# Shaping a minibinder against a Variovorax MPN domain protein

A histidine at the end of a helix was the landmark of this site on the target, an MPN domain-containing protein from Variovorax. It lay beside an isoleucine, close to a hydrophobic stretch flanked by arginines. Everything said here about binding, structures and outcomes alike, was computed rather than measured.

Target sequence: MAYLKELKVTFTHKRVDDDLLSRPVDSPEQVYALFKDMQNEAKEKVVVLHLNPQLEILSYEVASIGSAKATLMEPVELYRNAMLARASSLIVVHNHPSGHCQPSDADISIAMRLHELGVIHGMPLQDFIIIGDDEYCSFREEKRFR

Starting minibinder, 77 residues: RRIRTVEEIREAFDEVERRVAGQPDRAIVQVVFFDAFIDVSERIGPELYQPAIEIFQAAMARALERADEIAEELRRQ

Computed backbone of the complex, before any changes:
């Protein structure tokens, strides 16, 4: 007798403020307001928002974050999960426990890779937002996705 | 194995398109094409990367349109 792994993908439903999620996401300020509490996280965290064609949030994924030395942003896997979630586009939200929202070279590299994959696969990265203490940096506002 | 010509790229994505020809679920079509693109991209030289993107995008667009048509037909049954 032998065992085989069965892959199963499911969603966990979380209760949130309905008024904030029923509107299209059309500014980084709106995203910051929704995810401001990430500034209180002691470790780096990455949240991927899955958007429908009307830019409403369908679901989100908390990307696994290595506790020691690396943020586990795996662009290929994030896009595969977004396709399974039926996203039309993505927003990535990331915190810096330091409180400073300026992107690192690693942040820039990953954001640009996600942007490239989005263009190739027809699932755009709408923004990459970094949350610091009472501040944020938006790649879209800073026109980094050229 | 290694892919060396634009025609080999086209055939690879035509085969993917045939594999999903009856599929009404856009997400499944997207995942199948995404995985195929990653596989092709690992098997070509850099000079073929842009042609691969163009061929991939066209094939996936046709497959997604076909998926939508099938899904609409199923709603009418």
């Amino acid at each position: 007798m032998a065992y085989l792994k069965e892959l199963k993908v499911t969603f966990t439903h979380k209760r949130v403020d309905d008024d904030l999620l029923s509107r299209p996401v059309d500014s980084p300020e709106q995203v910051y307001a929704l995810f401001k509490d990430m500034q209180n996280e002691a470790k780096e965290k990455v949240v991927v928002l899955h958007l429908n064609p009307q830019l409403e949030i369908l679901s989100y994924e908390v990307a696994s974050i290595g506790s020691a030395k690396a943020t586990l942003m795996e662009p290929v896997e994030l896009y595969r999960n977004a396709m399974l979630a039926r996203a039309s586009s993505l927003i990535v939200v990331h915190n810096h426990p330091s409180g400073h929202c300026q992107p690192s070279d690693a942040d820039i590299s990953i954001a640009m890779r996600l942007h490239e994959l989005g263009v190739i696969h027809g699932m755009p990265l709408q923004d990459f937002i970094i949350i610091g203490d009472d501040e944020y940096c938006s790649f879209r506002e800073e026109k980094r996705f050229r | 194995r290694r892919i060396r010509t634009v025609e080999e790229i086209r055939e690879a994505f035509d085969e993917v398109e045939r594999r999903v020809a009856g599929q009404p679920d856009r997400a499944i079509v997207q995942v199948v094409f995404f995985d195929a693109f990653i596989d092709v991209s690992e098997r070509i030289g850099p000079e073929l990367y842009q042609p691969a993107i163009e061929i991939f995008q066209a094939a996936m667009a046709r497959a997604l349109e076909r998926a939508d048509e099938i899904a609409e037909e199923l709603r009418r049954q």

The binder met the target mainly through its second and third helices. Each mutant was made from the best design so far, the incumbent, and was compared with it.

## The edge at target Arg86

The first swap, A27M, enlarged a helix 2 alanine that rested against target Arg86. The mutant was expected to be a much weaker binder. It could not be placed reliably on the target, perhaps because this position had little room for more than a methyl group.

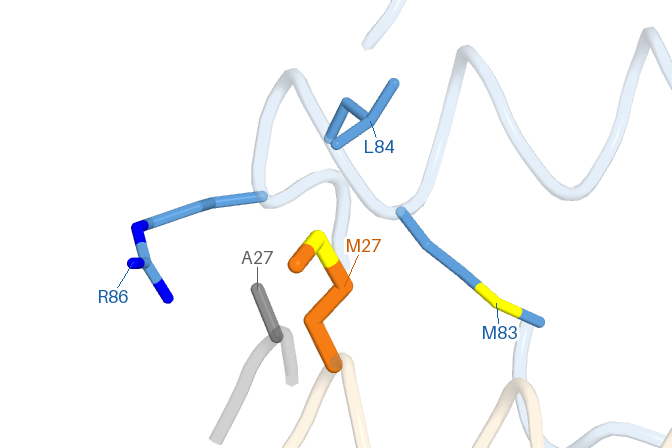
A27M near target Met83, Leu84 and Arg86, with the old side chain gray, the new one orange and target residues blue. In every panel, a dashed line is a polar contact in that particular model; the text goes by what most predictions agree on, which may be fewer bonds.

D25Q replaced the binder's loop residue Asp25, which formed a salt bridge with target Arg86. By the model, this mutant was far less likely to bind. No dependable complex emerged; the neutral amide may have given up the charge pairing without offering anything in exchange.

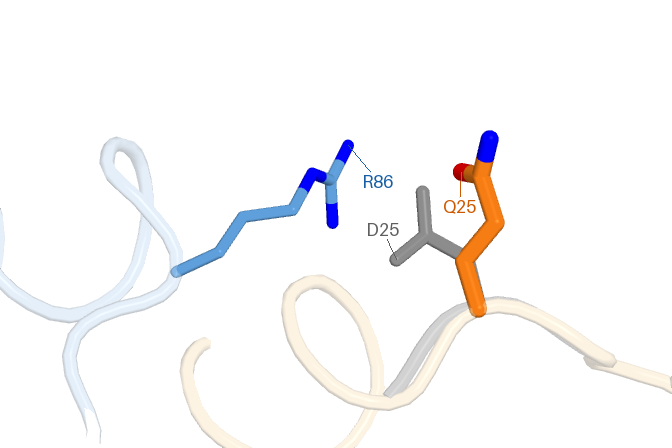
D25Q, overlaid on the earlier design's pose, beside target Arg86.

## The helix end at target Ile120 and His121

Binder Phe37 lay against target Ile120 and His121, and F37Y added a hydroxyl to its ring. The swap was computed to be unfavorable. The binding mode became uncertain, possibly because the hydroxyl had to shed water without finding a hydrogen-bond partner.

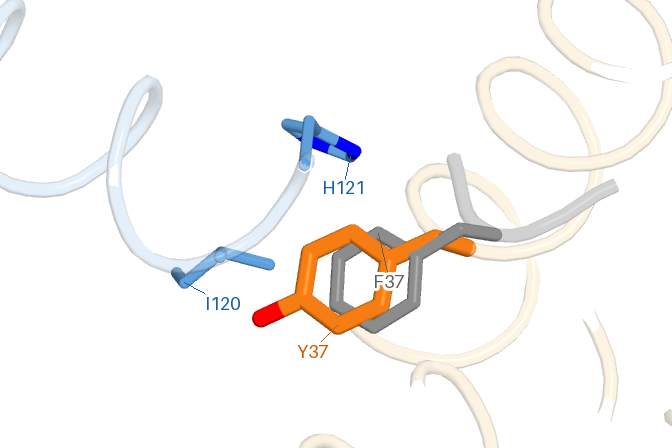
F37Y with target Ile120 and His121.

F37L exchanged the same ring for a branched aliphatic side chain. A much weaker binder was expected. The model found no convincing placement, which suggested that hydrophobicity alone could not substitute for the reach and flat face of phenylalanine.

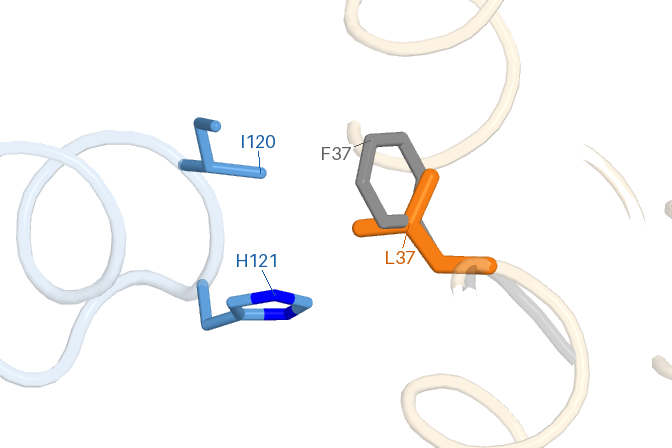
F37L, overlaid on the earlier pose, with target Ile120 and His121.

In helix 3, Q57V replaced a glutamine that hydrogen-bonded to the backbone of target Val119 and Ile120. The model made this mutant far less likely to bind, and left its position unresolved. Carbonyls in the last turn of a helix lack their usual helical partners. Glutamine could donate hydrogen bonds to them, and valine's inability to do so probably explained the loss.

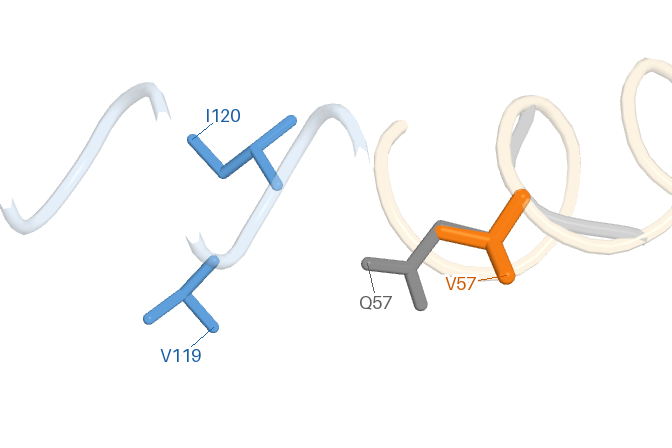
Q57V, overlaid on the earlier pose, with target Val119 and Ile120.

## The hydrophobic center around target Met83

F34E put a carboxylate in place of binder Phe34, which nestled among target Val76, Tyr79, Met83 and His121. This swap was computed to be highly unfavorable. There was no trustworthy complex to inspect, but removing a large ring and burying a charge among mostly nonpolar neighbors were both likely costs.

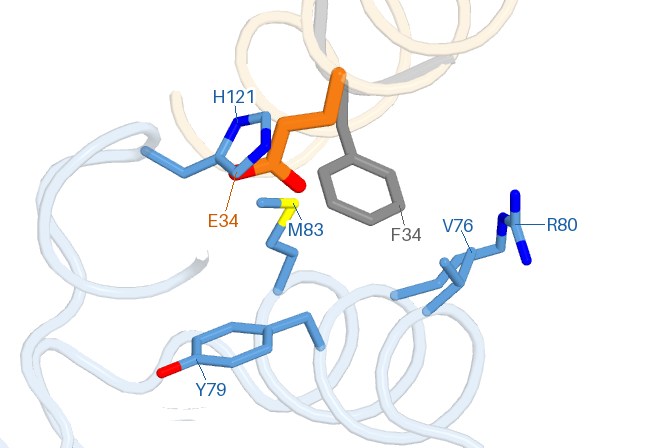
F34E, overlaid on the earlier pose, among target Val76, Tyr79, Arg80, Met83 and His121.

The next mutant combined Q30L with F34L, altering both that ring and binder Gln30, which leaned on target Met83. It was expected to be a far weaker binder, and it had no well-defined placement. Leucine may have underfilled the space left by the ring, although the two swaps could not be judged separately. The starting design remained the incumbent.

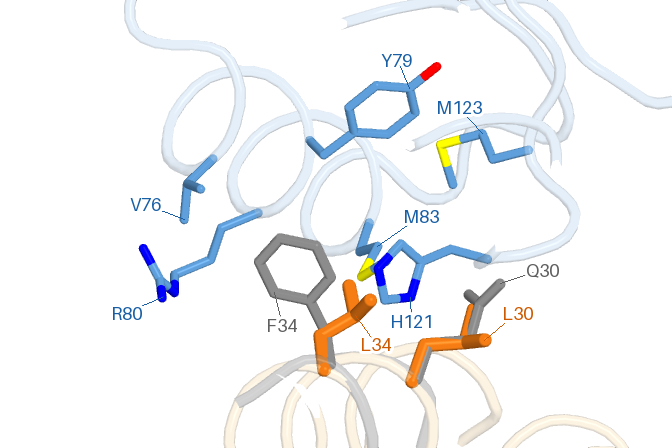
Q30L and F34L, overlaid on the earlier pose, with target Val76, Tyr79, Arg80, Met83, His121 and Met123.

## The polar side chains of target Arg80 and His121

Binder Asp35 formed a salt bridge with target Arg80, and D35E lengthened it by one methylene. The mutant was expected to be a stronger binder and became the incumbent. Glu35 kept the bridge, while elsewhere binder Tyr49 gained a hydrogen bond to target Glu116. The longer side chain may have met the arginine with less strain.

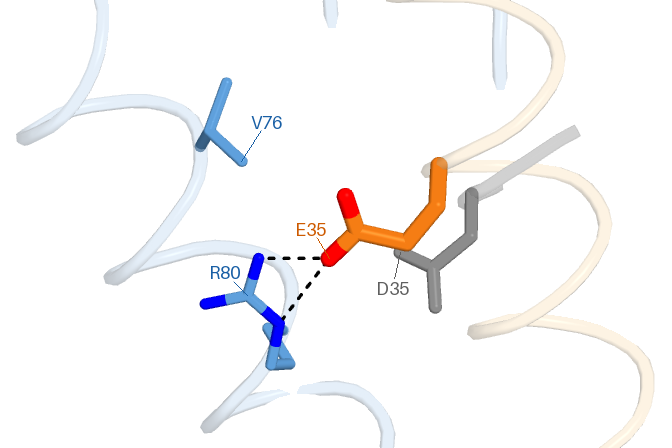
D35E near target Val76 and Arg80.

F56Y added a hydroxyl to a helix 3 ring that contacted target Ile120 and His121. Computed to be favorable, the swap was carried forward with D35E. Tyr56 preserved the packing and added a hydrogen bond to His121, the likely source of the gain. Binder Phe34 also came against target Arg80, and the bond from Tyr49 to target Glu116 disappeared. The contrast with F37Y suggested that an added hydroxyl paid off when it had a partner within reach.

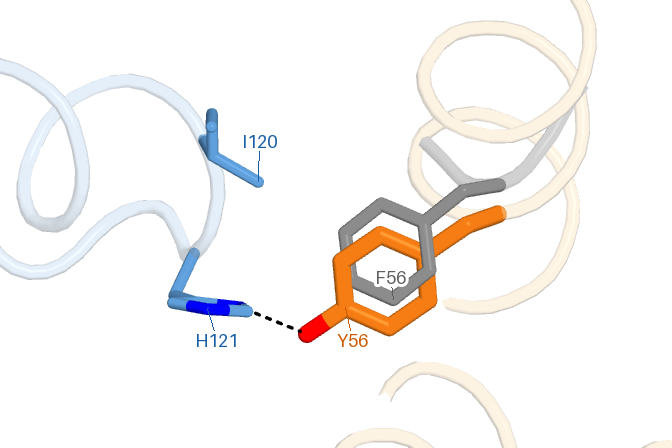
F56Y with target Ile120 and His121.

E35K reversed the charge of the binder glutamate paired with target Arg80. Binding was far less likely, by the model. The mutant settled into no reliable orientation, consistent with repulsion between lysine and arginine.

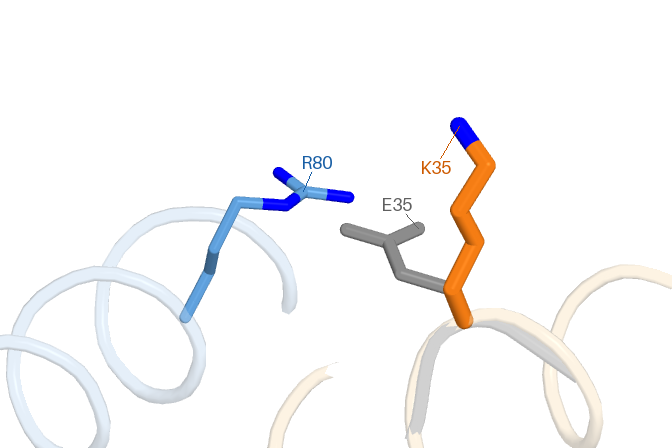
E35K, overlaid on the earlier pose, beside target Arg80.

E35Q neutralized the same salt-bridging glutamate while keeping its shape. The result was expected to be a weaker binder, so Glu35 stayed. Gln35 only grazed target Arg80; in this incumbent, the charge apparently helped hold the two side chains together.

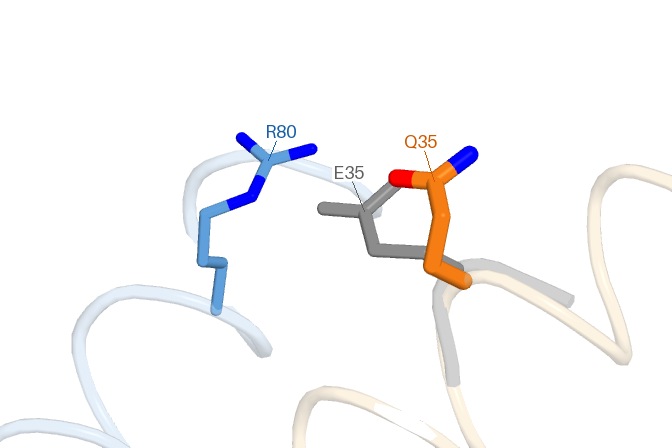
E35Q beside target Arg80.

## The target loops at Ala87 and Gly122, and their surroundings

Q30R and Y49R came together. Binder Gln30 had rested on target Met83, whereas Tyr49 had only brushed target Ile120. By the model, the double mutant was more likely to bind, and it became the incumbent. Arg30 stayed against Met83 and hydrogen-bonded to the backbone of target Ala87, His121 and Gly122, while Arg49 remained marginal. Arginine's long stem and multiple donors seemed well suited to passing over a methionine to reach exposed carbonyls, but neither swap was tested alone.

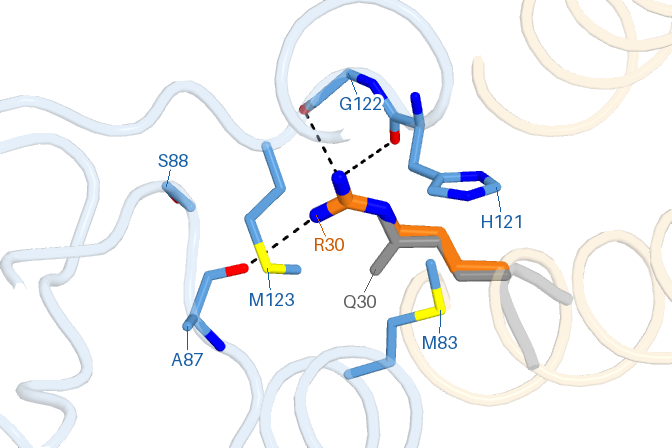
Q30R among target Met83, Ala87, Ser88, His121, Gly122 and Met123.

E35Q was then made in this new incumbent, where Glu35 still paired with target Arg80. This time the swap was computed to be about neutral, and it was not adopted. Gln35 formed a hydrogen bond to Arg80. The added anchoring elsewhere may have made the charge less important, an example of how a swap's effect can depend on its background.

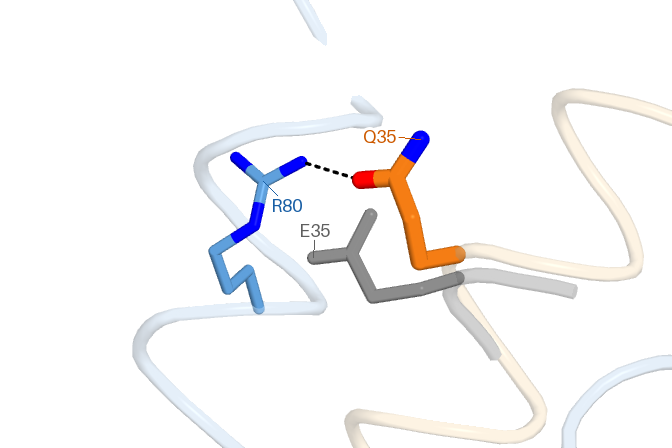
E35Q and the side chain of target Arg80.

R30Y and R49M replaced both new binder arginines, the first engaged with target Met83 and the nearby backbone, the second scarcely reaching target Ile120. The mutant was expected to be a much weaker binder. Tyr30 lay against target Met83 and Met123 and bonded to the backbone of His121 and Gly122, but no longer to Ala87. Met49 made no lasting contact. The missing bond or the loss of positive charge might have mattered, though the contacts did not fully explain so large a drop.

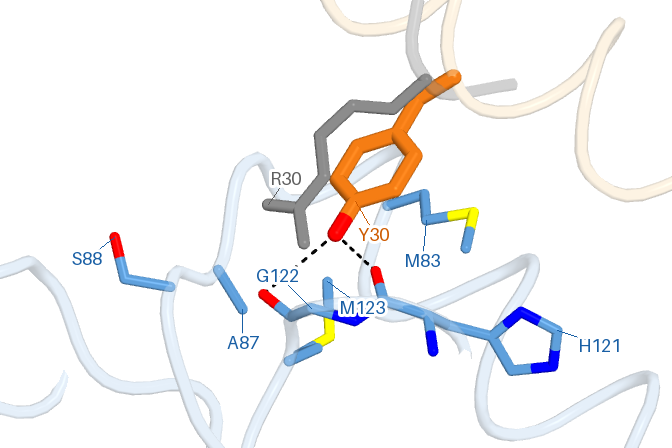
R30Y among target Met83, Ala87, Ser88, His121, Gly122 and Met123.

Another pair, R30H and I53Y, shortened the backbone-bonding arginine and enlarged binder Ile53, which sat against target Ile120. Together they were computed to be strongly unfavorable, and the complex was poorly defined. Histidine may have fallen short of the carbonyls, tyrosine may have crowded Ile120, or both.

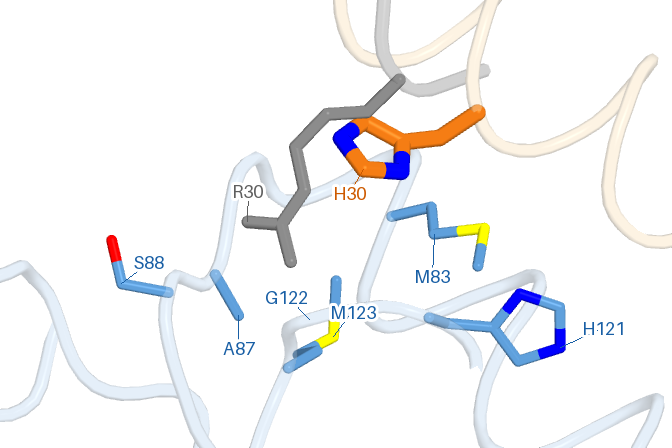
R30H among target Met83, Ala87, Ser88, His121, Gly122 and Met123.

## Across the site, from target Arg86 to Ile120

D25W and F34Y changed the binder's salt bridge to target Arg86 and its central ring, then surrounded by target Val76, Tyr79, Arg80, Met83 and His121. By the model, the mutant was about as likely to bind as the incumbent, which was retained. Trp25 lay against Arg86, and binder Ala27 lost its contact there. Tyr34 kept the ring's neighbors and added a hydrogen bond to the Val76 backbone. An indole against arginine may have compensated for the salt bridge as glutamine could not, or a gain from one swap may have masked a loss from the other.

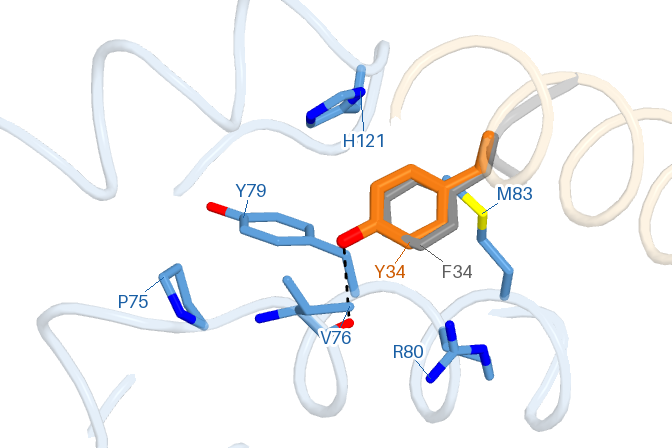
F34Y among target Pro75, Val76, Tyr79, Arg80, Met83 and His121.

Q57L placed leucine where binder Gln57 bonded to the backbone of target Val119 and Ile120. A far weaker binder was expected, and no credible arrangement was found. Leucine is closer than valine to glutamine in size and suits helices well, so the missing amide was the likeliest explanation for both results.

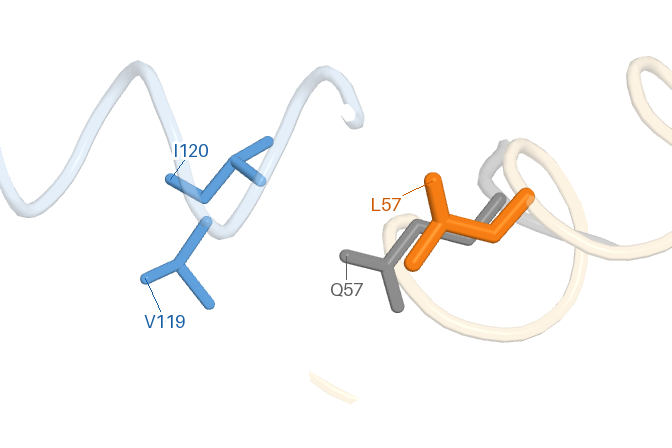
Q57L with target Val119 and Ile120.

F37K substituted a flexible, charged chain for the binder ring covering target Ile120 and His121. The swap was computed to be unfavorable. Lys37 made only glancing contact with either residue, presumably because it lacked the ring's broad surface. The contacts did not explain why it cost less than leucine had in the starting design.

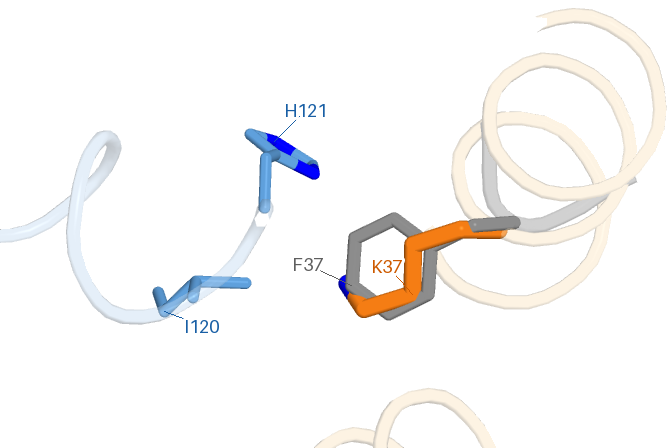
F37K with target Ile120 and His121.

A27I introduced a branched side chain at the binder alanine next to target Arg86. The model rated this mutant much less likely to bind. Ile27 touched target Met83 as well as Arg86, but binder Arg30 lost its hold on target Met83 and Ala87, and binder Val31 parted from target Leu84. The extra bulk seemed to wedge the surfaces apart, in keeping with the result for methionine.

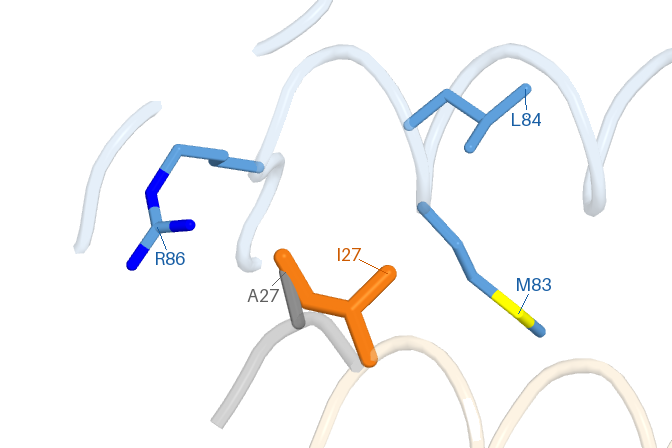
A27I near target Met83, Leu84 and Arg86.

## The whole interface

The best design carried D35E, F56Y, Q30R and Y49R. It was expected to be a much stronger binder than the starting design, and its interface was predicted with confidence.

Final sequence: RRIRTVEEIREAFDEVERRVAGQPDRAIVRVVFFEAFIDVSERIGPELRQPAIEIYQAAMARALERADEIAEELRRQ

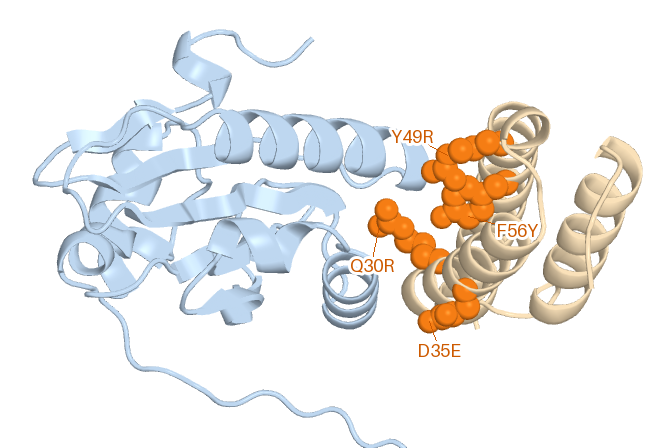
The final complex, with the target pale blue, the binder pale orange and the side chains that differ from the start as orange spheres.

The predictions favored an aromatic core on the binder: Phe34 in the hollow by target Tyr79 and Met83, Phe37 over target Ile120 and His121, and Tyr56 hydrogen-bonded to that histidine. Binder Val31 and Ile53 supplied the surrounding nonpolar contact. Around this core they favored long donors that reached the target backbone, namely Gln57 and Arg30, the latter introduced only alongside Arg49. Binder Glu35 and Asp25 suited target Arg80 and Arg86, although Gln35, or Trp25 together with Tyr34, was tolerated in the final background.

The predictions disfavored bulk at binder position 27, nonpolar replacements for Gln57, a positive charge facing target Arg80, and a hydroxyl on Phe37. Every mutant that removed the ring at binder position 34 or 37 was also expected to be a weaker binder.